Engineer: The target is a colicin immunity domain-containing protein from Gammaproteobacteria: MSVLLLRFAKSFAVGRLSAVVFSEAYIELWKIARDKGLLFADAPVLSECLSSIFCAADMYCGDDELREEYEFNDEQLRSEVFRVLQVVESN

The starting binder is a nanobody, numbered sequentially rather than by an antibody scheme: QVQLQESGGGLVQAGGSLRLSCAASGRTDTIQKIGWFRQAPGKEREFVATVGQASGIIVYADFVKGRFTLSRDNAKNMVYLQMNSLKPEDTAVYYCGARAKIIVGGEIRLALYWGQGTQVTVSS

Predicted complex (target, then binder):
């Protein structure tokens, strides 16, 4: 599951899918993986990466009228996911 | 569809405390974010505090400055706002608000739900 989540996040970061589809799917997949204990054995850096992406997706709002100032738009979410993925590759 | 019911408002002296409660019912499984907003007379409604339902991350408006604390009881579908060190400028109608995900024609959309509001009055 962790490799699948990581590959999915990489696909989003490079522009293969929209922010709304990514955020919805990633949140659900991450919750399923957590609840079934499929993330238990992840190294700390990978675990932190996947949870940081989950938190970023939860802070996403695609509706310009409903988005709060602290939330991400499409480009901000994509940039944040890219940033978090770079941390994993550097360590 | 989500229903929100506030309680706990009232009159308090400056420096006092109040605890607001919000009971959520209906399709609460669709809620993305839930929290508190306020509207003073002649002003626009402003964000006070919200919690992301999936992450548990709480965000406060800058003016809160640690005076208010949002908490929740997921088993009871309750969200609370503990308000301490109240000031006259905190006088407003406080609303429980939720942003929920709905599916319309196979597409994900967002809907806002509001409670009726509860009056908080802080006297000098």
């Amino acid at each position: 599951m962790s490799v699948l989540l990581l590959r999915f996040a990489k696909s989003f970061a490079v522009g293969r899918l929209s922010a709304v589809v990514f955020s919805e799917a990633y949140i659900e997949l991450w919750k399923i993986a957590r609840d079934k204990g499929l993330l238990f054995a992840d190294a700390p850096v990978l675990s932190e990466c996947l949870s940081s992406i989950f938190c970023a997706a939860d802070m996403y709002c695609g509706d310009d009228e409903l988005r709060e100032e602290y939330e991400f738009n499409d480009e901000q979410l994509r940039s944040e996911v890219f940033r978090v993925l770079q941390v994993v590759e550097s360590n | 569809q989500v229903q929100l019911q506030e309680s706990g408002g009232g009159l308090v002296q400056a420096g006092g405390s109040l605890r607001l409660s919000c009971a959520a019912s209906g399709r609460t499984d669709t809620i993305q974010k839930i929290g508190w907003f306020r509207q003073a007379p002649g002003k626009e409604r402003e964000f006070v505090a919200t919690v992301g339902q999936a992450s548990g991350i709480i965000v406060y408006a800058d003016f809160v400055k640690g005076r208010f604390t949002l908490s929740r009881d997921n088993a009871k579908n309750m969200v609370y706002l503990q308000m301490n060190s109240l000031k006259p400028e905190d006088t407003a109608v406080y609303y429980c608000g939720a942003r929920a995900k709905i599916i319309v024609g196979g597409e994900i959309r967002l809907a806002l739900y509001w409670g009726q509001g509860t009056q908080v009055t802080v006297s000098s």

Analyst: All structures and outcomes here are computed predictions, with no experimental check.

Engineer: Does S55Y, in the binder's CDR2, strengthen its hold on the target?

Analyst: No, predicted binding gets weaker. S55 rests against target F54 and D58, making both backbone and side-chain hydrogen bonds with D58. The tyrosine variant cannot be placed reliably, perhaps because the ring is too large for this spot. The starting design remains the current lead.

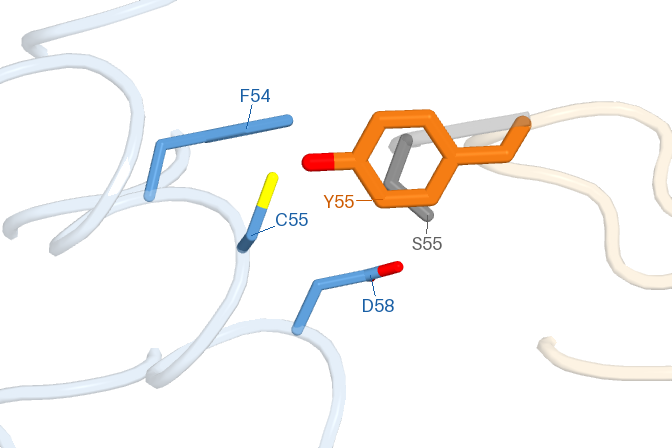
Binder edit S55Y, with the old side chain gray, the new one orange, and target F54, C55 and D58 blue. Dashes in these pictures mark polar contacts in a single prediction; the text counts only contacts that most of the models share.

Engineer: Pick the word for binding with I108K, in CDR3: stronger or weaker?

Analyst: Weaker, by prediction. Binder I108 lies against target E24. Lysine could in principle pair with that acid, but the variant has no dependable pose, so the contacts don't explain the loss. The edit is dropped.

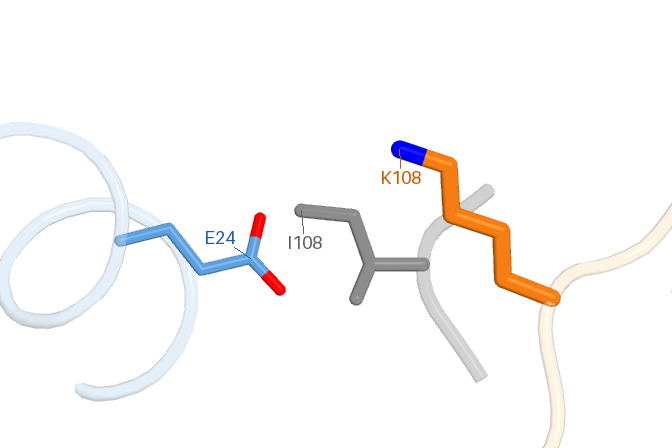
Binder edit I108K beside target E24.

Engineer: Say whether I108R hurts or helps binding.

Analyst: Neither, as modelled. Arginine keeps the contact with target E24 and adds a salt bridge to it. Salt bridges often gain little because both charges must give up water, which may apply here. The current lead keeps I108.

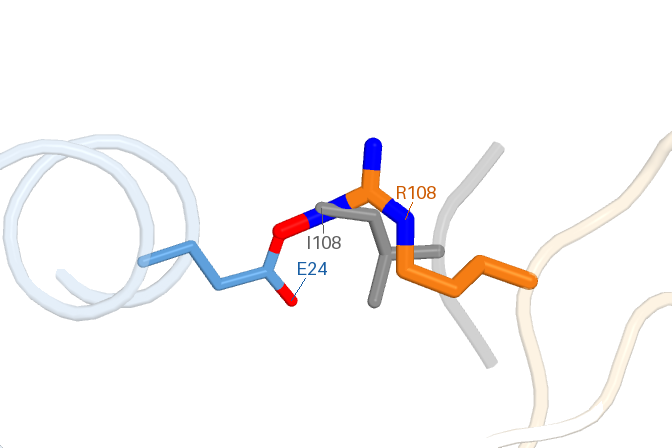
Binder edit I108R beside target E24.

Engineer: Does binding get worse or better with S55N?

Analyst: Worse, the prediction says, so serine stays. Asparagine can form hydrogen bonds too, yet the binder's placement becomes uncertain. Polarity alone seems insufficient to reproduce the short serine's fit against target F54 and D58.

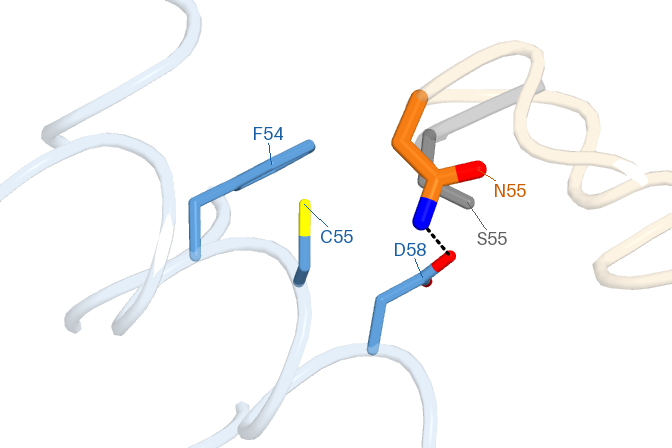
Binder edit S55N near target F54, C55 and D58.

Engineer: True or false: with K33R in CDR1 plus S55R, the binder no longer binds as well as the current lead.

Analyst: True, it is predicted to bind less well. Binder K33 forms a salt bridge with target E71, and S55 hydrogen-bonds to target D58. Arginines would complement both acids in charge, but no reliable pose emerges. Either edit could be responsible, and neither is kept.

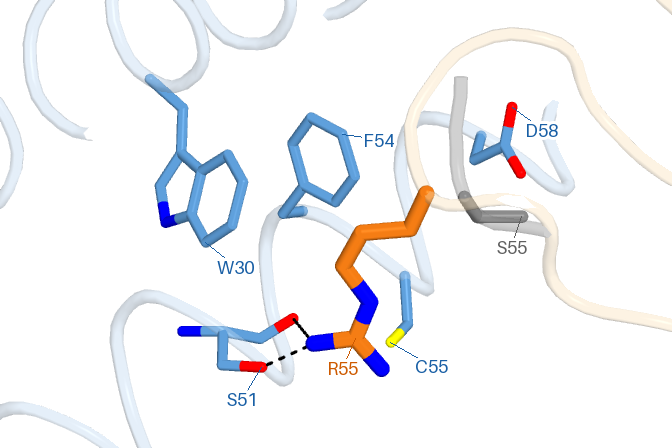
Binder edit S55R among target W30, S51, F54, C55 and D58.

Engineer: Do Q53M and I108L together strengthen the binder's hold?

Analyst: Yes, they strengthen predicted binding. Binder position 53, in CDR2, has no consistent target contact as glutamine or methionine, and L108 meets target E24 as isoleucine did. The contacts don't explain the gain or show which edit supplies it. Both enter the current lead.

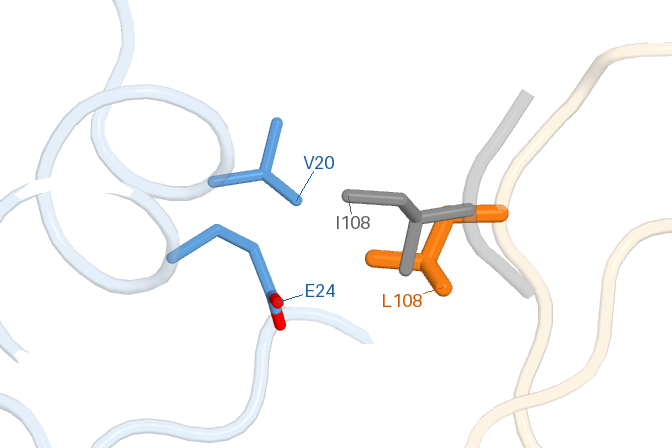
Binder edit I108L near target V20 and E24.

Engineer: Stronger or weaker, when the next step combines S55Y with L112F in CDR3?

Analyst: Much weaker, as computed. The edits replace the serine bonded to target D58 and the leucine resting on target L66, and the variant cannot be positioned with confidence. S55Y was already unfavorable alone, while the share of L112F is unknown. Both are dropped.

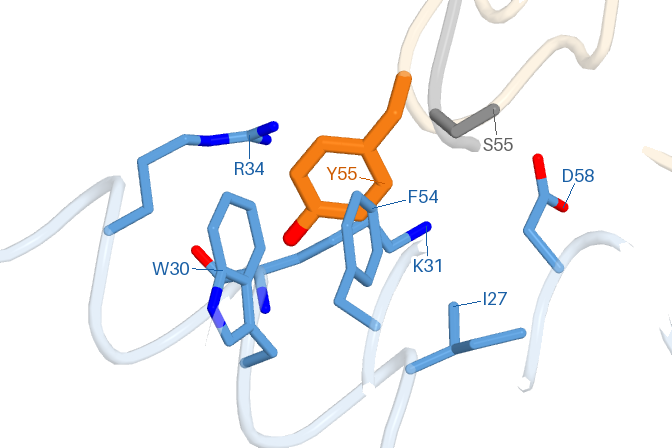
Binder edit S55Y, with the variant laid onto the earlier design's pose, near target I27, W30, K31, R34, F54 and D58.

Engineer: Say whether A54G with L110F hurts or helps.

Analyst: It hurts predicted binding. Binder A54, in CDR2, touches target F54, and L110, in CDR3, touches target L66. Glycine removes a methyl group and loosens the backbone, while phenylalanine adds bulk. Either might disturb these nonpolar contacts, but the new pose is too uncertain to tell. The current lead stands.

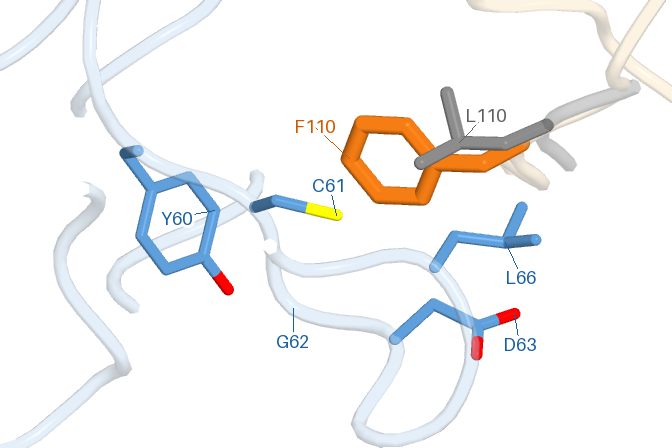
Binder edit L110F near target Y60, C61, G62, D63 and L66.

Engineer: Can you tell me whether binding gets worse or better with S55H and L108I?

Analyst: Worse is the expectation. Histidine puts a ring where serine bonds to target D58, and binder position 108 returns to isoleucine beside target E24. No trustworthy pose results. The earlier serine replacements make S55H a suspect, though the reversal may contribute. Neither carries forward.

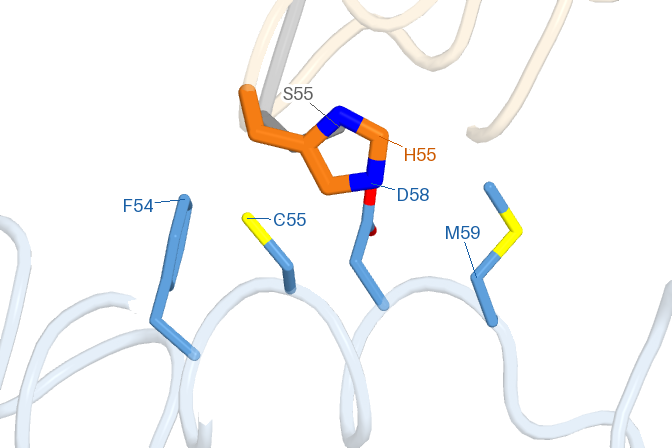
Binder edit S55H near target F54, C55, D58 and M59.

Engineer: True or false: with K101E in CDR3, binding falls short of the current lead's.

Analyst: True, predicted binding falls far short. Binder K101 lies along target E24 and forms a salt bridge with it. The glutamate variant has no settled placement, plausibly because attraction has turned into repulsion. Lysine stays.

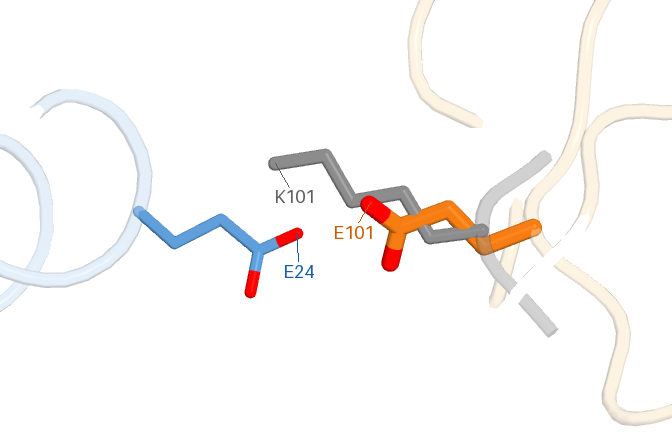
Binder edit K101E beside target E24.

Engineer: Does Q32N, in CDR1, strengthen the hold on the target?

Analyst: Yes, modelled binding strengthens. Binder Q32 only grazes target Y60, and N32, the same amide on a shorter chain, just brushes target D58. Such faint contacts offer no clear explanation. N32 joins the current lead.

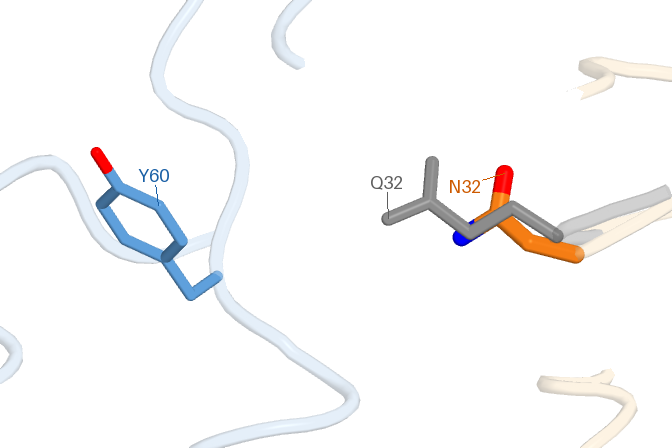
Binder edit Q32N beside target Y60.

Engineer: Pick the word for binding with G52F, in CDR2: stronger or weaker?

Analyst: Stronger, by a large predicted margin. Glycine hardly reaches target D58, whereas phenylalanine lies against target D58, M59, Y70 and E71. Binder I57 also gains contact with target M59, while binder V59 loses it and binder T50 loses its hydrogen bond to target Y70. The ring probably fills unused space, burying enough surface to outweigh those losses. F52 is carried forward.

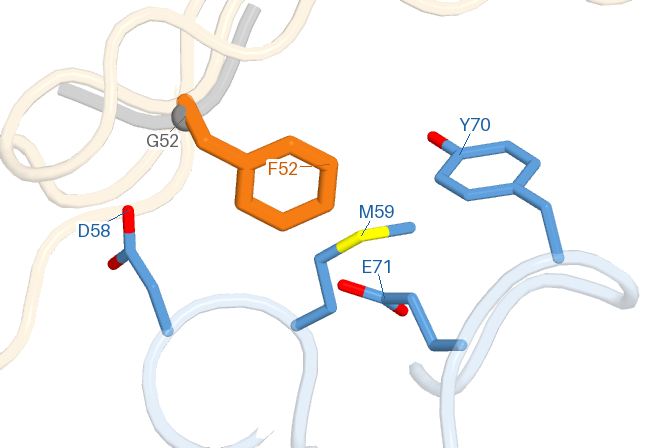
Binder edit G52F among target D58, M59, Y70 and E71.

Engineer: Say whether A54G combined with S55N hurts or helps.

Analyst: It hurts predicted binding badly. G54 trades alanine's contact with target F54 for a backbone hydrogen bond to target D58. N55 gains a bond to the backbone of target C55 and keeps the backbone bond to D58, but lacks serine's side-chain bond there.

Packing also lapses between binder F52 and target D58, binder I57 and target C55, and binder K101 and target E24. The pair appears to disturb the wider fit despite its new hydrogen bonds, and is dropped.

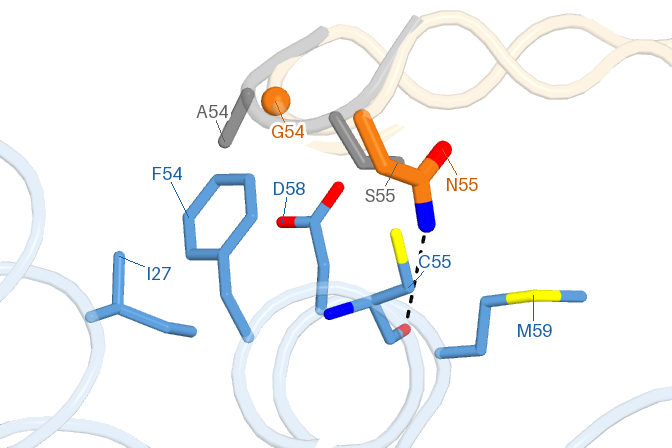
Binder edits S55N and A54G near target I27, F54, C55, D58 and M59.

Engineer: Is binding worse or better with S55T?

Analyst: Worse, according to the prediction. Threonine preserves serine's hydrogen bonds to target D58 and its packing against target C55 and D58, and also touches target F54. No lost contact explains the result, although it fits the idea that even an extra methyl group is awkward here. S55 stays.

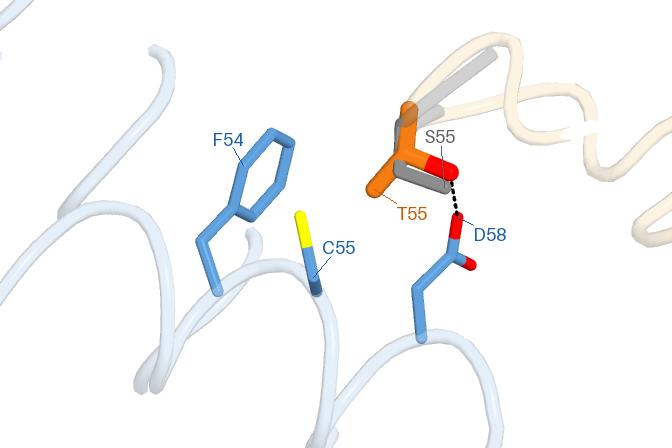
Binder edit S55T near target F54, C55 and D58.

Engineer: True or false: with N32Q and A111E, the binder no longer matches the current lead.

Analyst: False, it is predicted to bind about as well. The restored glutamine hydrogen-bonds to the backbone of target D58, which asparagine only skims. Binder position 111, in CDR3, has no lasting target contact either way. Since Q32N helped earlier, the edits might offset each other, but this step cannot show that. The current lead keeps N32 and A111.

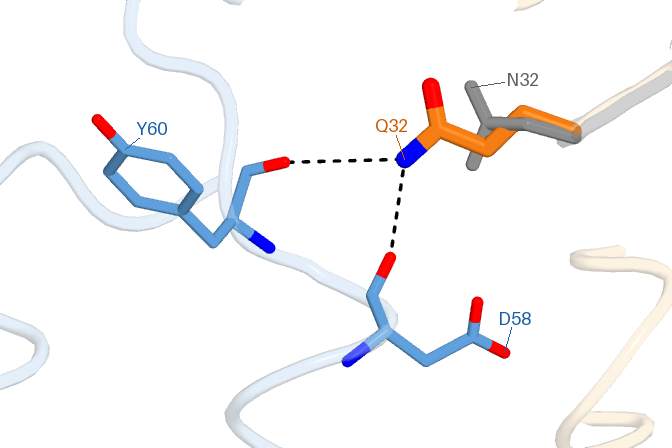
Binder edit N32Q near target D58 and Y60.

Engineer: Do F52I and L112I together strengthen the hold?

Analyst: No, computed binding gets much weaker. I52 still meets target D58 and M59 but no longer reaches Y70 or E71, while I112 retains leucine's contact with target L66. A new salt bridge from binder K33 to target E68 doesn't compensate. Losing the ring's reach is the likelier cause, though it is not isolated. Both edits are dropped.

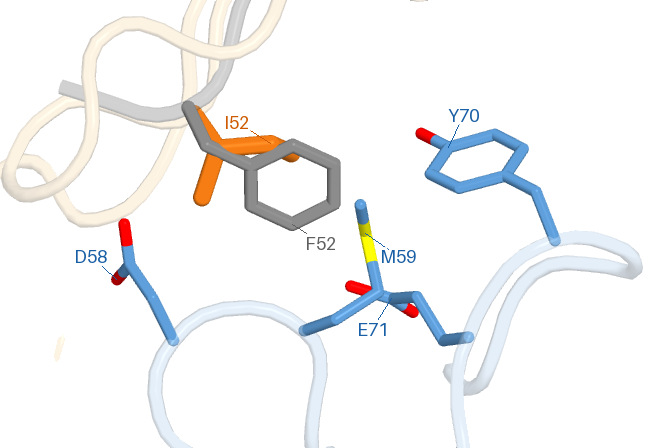
Binder edit F52I among target D58, M59, Y70 and E71.

Engineer: Which word fits binding with L108E: stronger or weaker?

Analyst: Weaker, in the prediction. Where leucine rests against target E24, glutamate brings a negative charge close to another. Repulsion is a reasonable explanation, and L108 stays.

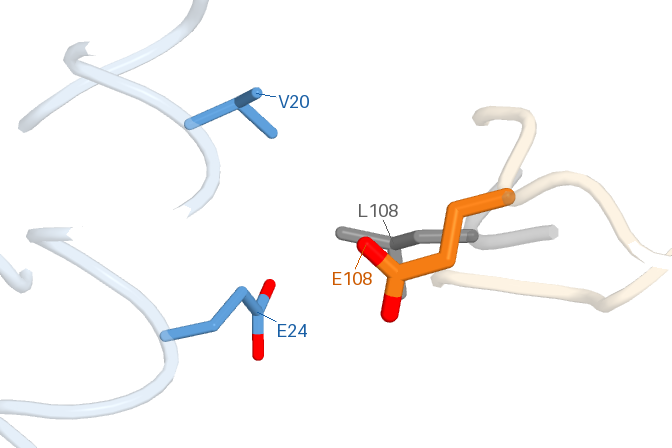
Binder edit L108E near target V20 and E24.

Engineer: Say whether V59Y, in CDR2, with L108H hurts or helps.

Analyst: It hurts modelled binding severely. Y59 contacts target Y70 as valine does, and H108 touches target V20 as well as leucine's partner, E24. The contacts don't account for so large a loss, and neither edit can be singled out. The current lead is unchanged.

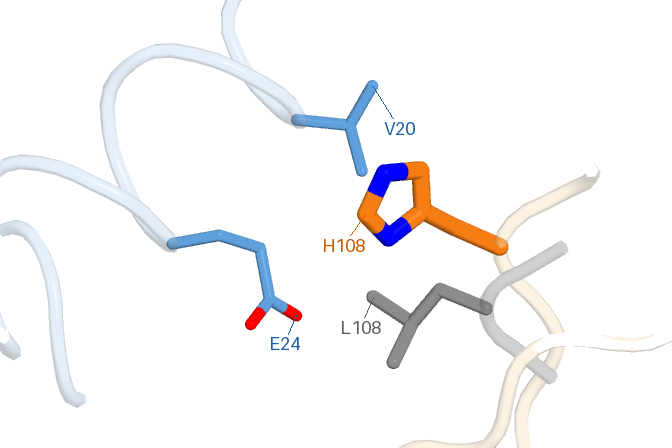
Binder edit L108H near target V20 and E24.

Engineer: Can you tell me whether binding gets worse or better with F52I and A54S?

Analyst: Far worse, as predicted. I52 again loses target Y70 and E71, and binder K33 again gains a salt bridge to target E68. S54 keeps alanine's contact with target F54, but binder S55 no longer rests on target C55. Both steps containing F52I fare similarly, which points toward the missing ring, although each includes another edit. Neither change is kept.

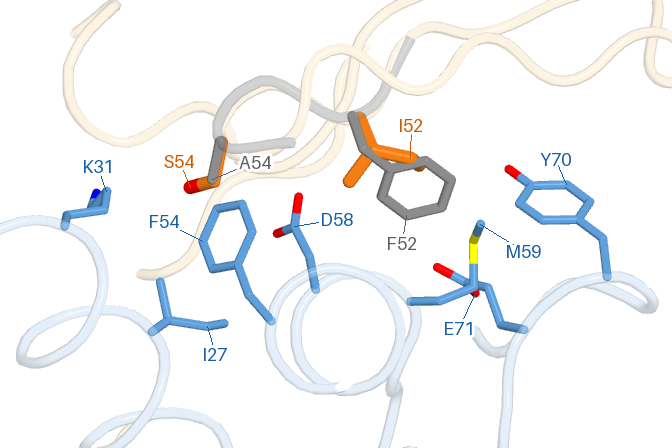
Binder edits F52I and A54S near target I27, K31, F54, D58, M59, Y70 and E71.

Engineer: Which design is best overall?

Analyst: The one carrying Q32N, G52F, Q53M and I108L. It is predicted to bind far better than the start, with a confidently modelled interface: QVQLQESGGGLVQAGGSLRLSCAASGRTDTINKIGWFRQAPGKEREFVATVFMASGIIVYADFVKGRFTLSRDNAKNMVYLQMNSLKPEDTAVYYCGARAKIIVGGELRLALYWGQGTQVTVSS

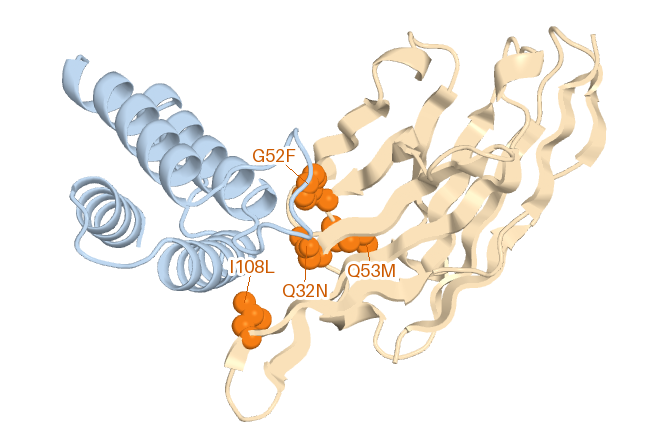
The whole final complex, with the target pale blue, the binder pale orange, and side chains that differ from the start as orange spheres.

Engineer: What does this target want from a binder?

Analyst: The predictions favor a CDR2 that combines a large ring with small neighbors. Phenylalanine at binder position 52 spans target D58, M59, Y70 and E71. Serine at 55 hydrogen-bonds to target D58, and alanine at 54 touches target F54. Around them, binder I57 covers target C55 and M59, while binder F47, T50 and V59 meet target Y70.

They also favor keeping positive side chains opposite the target's acids: binder K33 and R99 pair with target E71, and binder K101 with target E24. The CDR3 leucines add packing, L108 against target E24, and L110 and L112 against target L66. Of these supporting positions, only 101 and 108 were edited alone, so the others' preferences are less certain.

The predictions argue against enlarging S55, even to threonine, against acids at binder positions 101 or 108, and probably against replacing F52 with isoleucine. Nor do they reward opposite charge automatically: at binder position 108, arginine gains nothing despite its salt bridge, and lysine is predicted to weaken binding.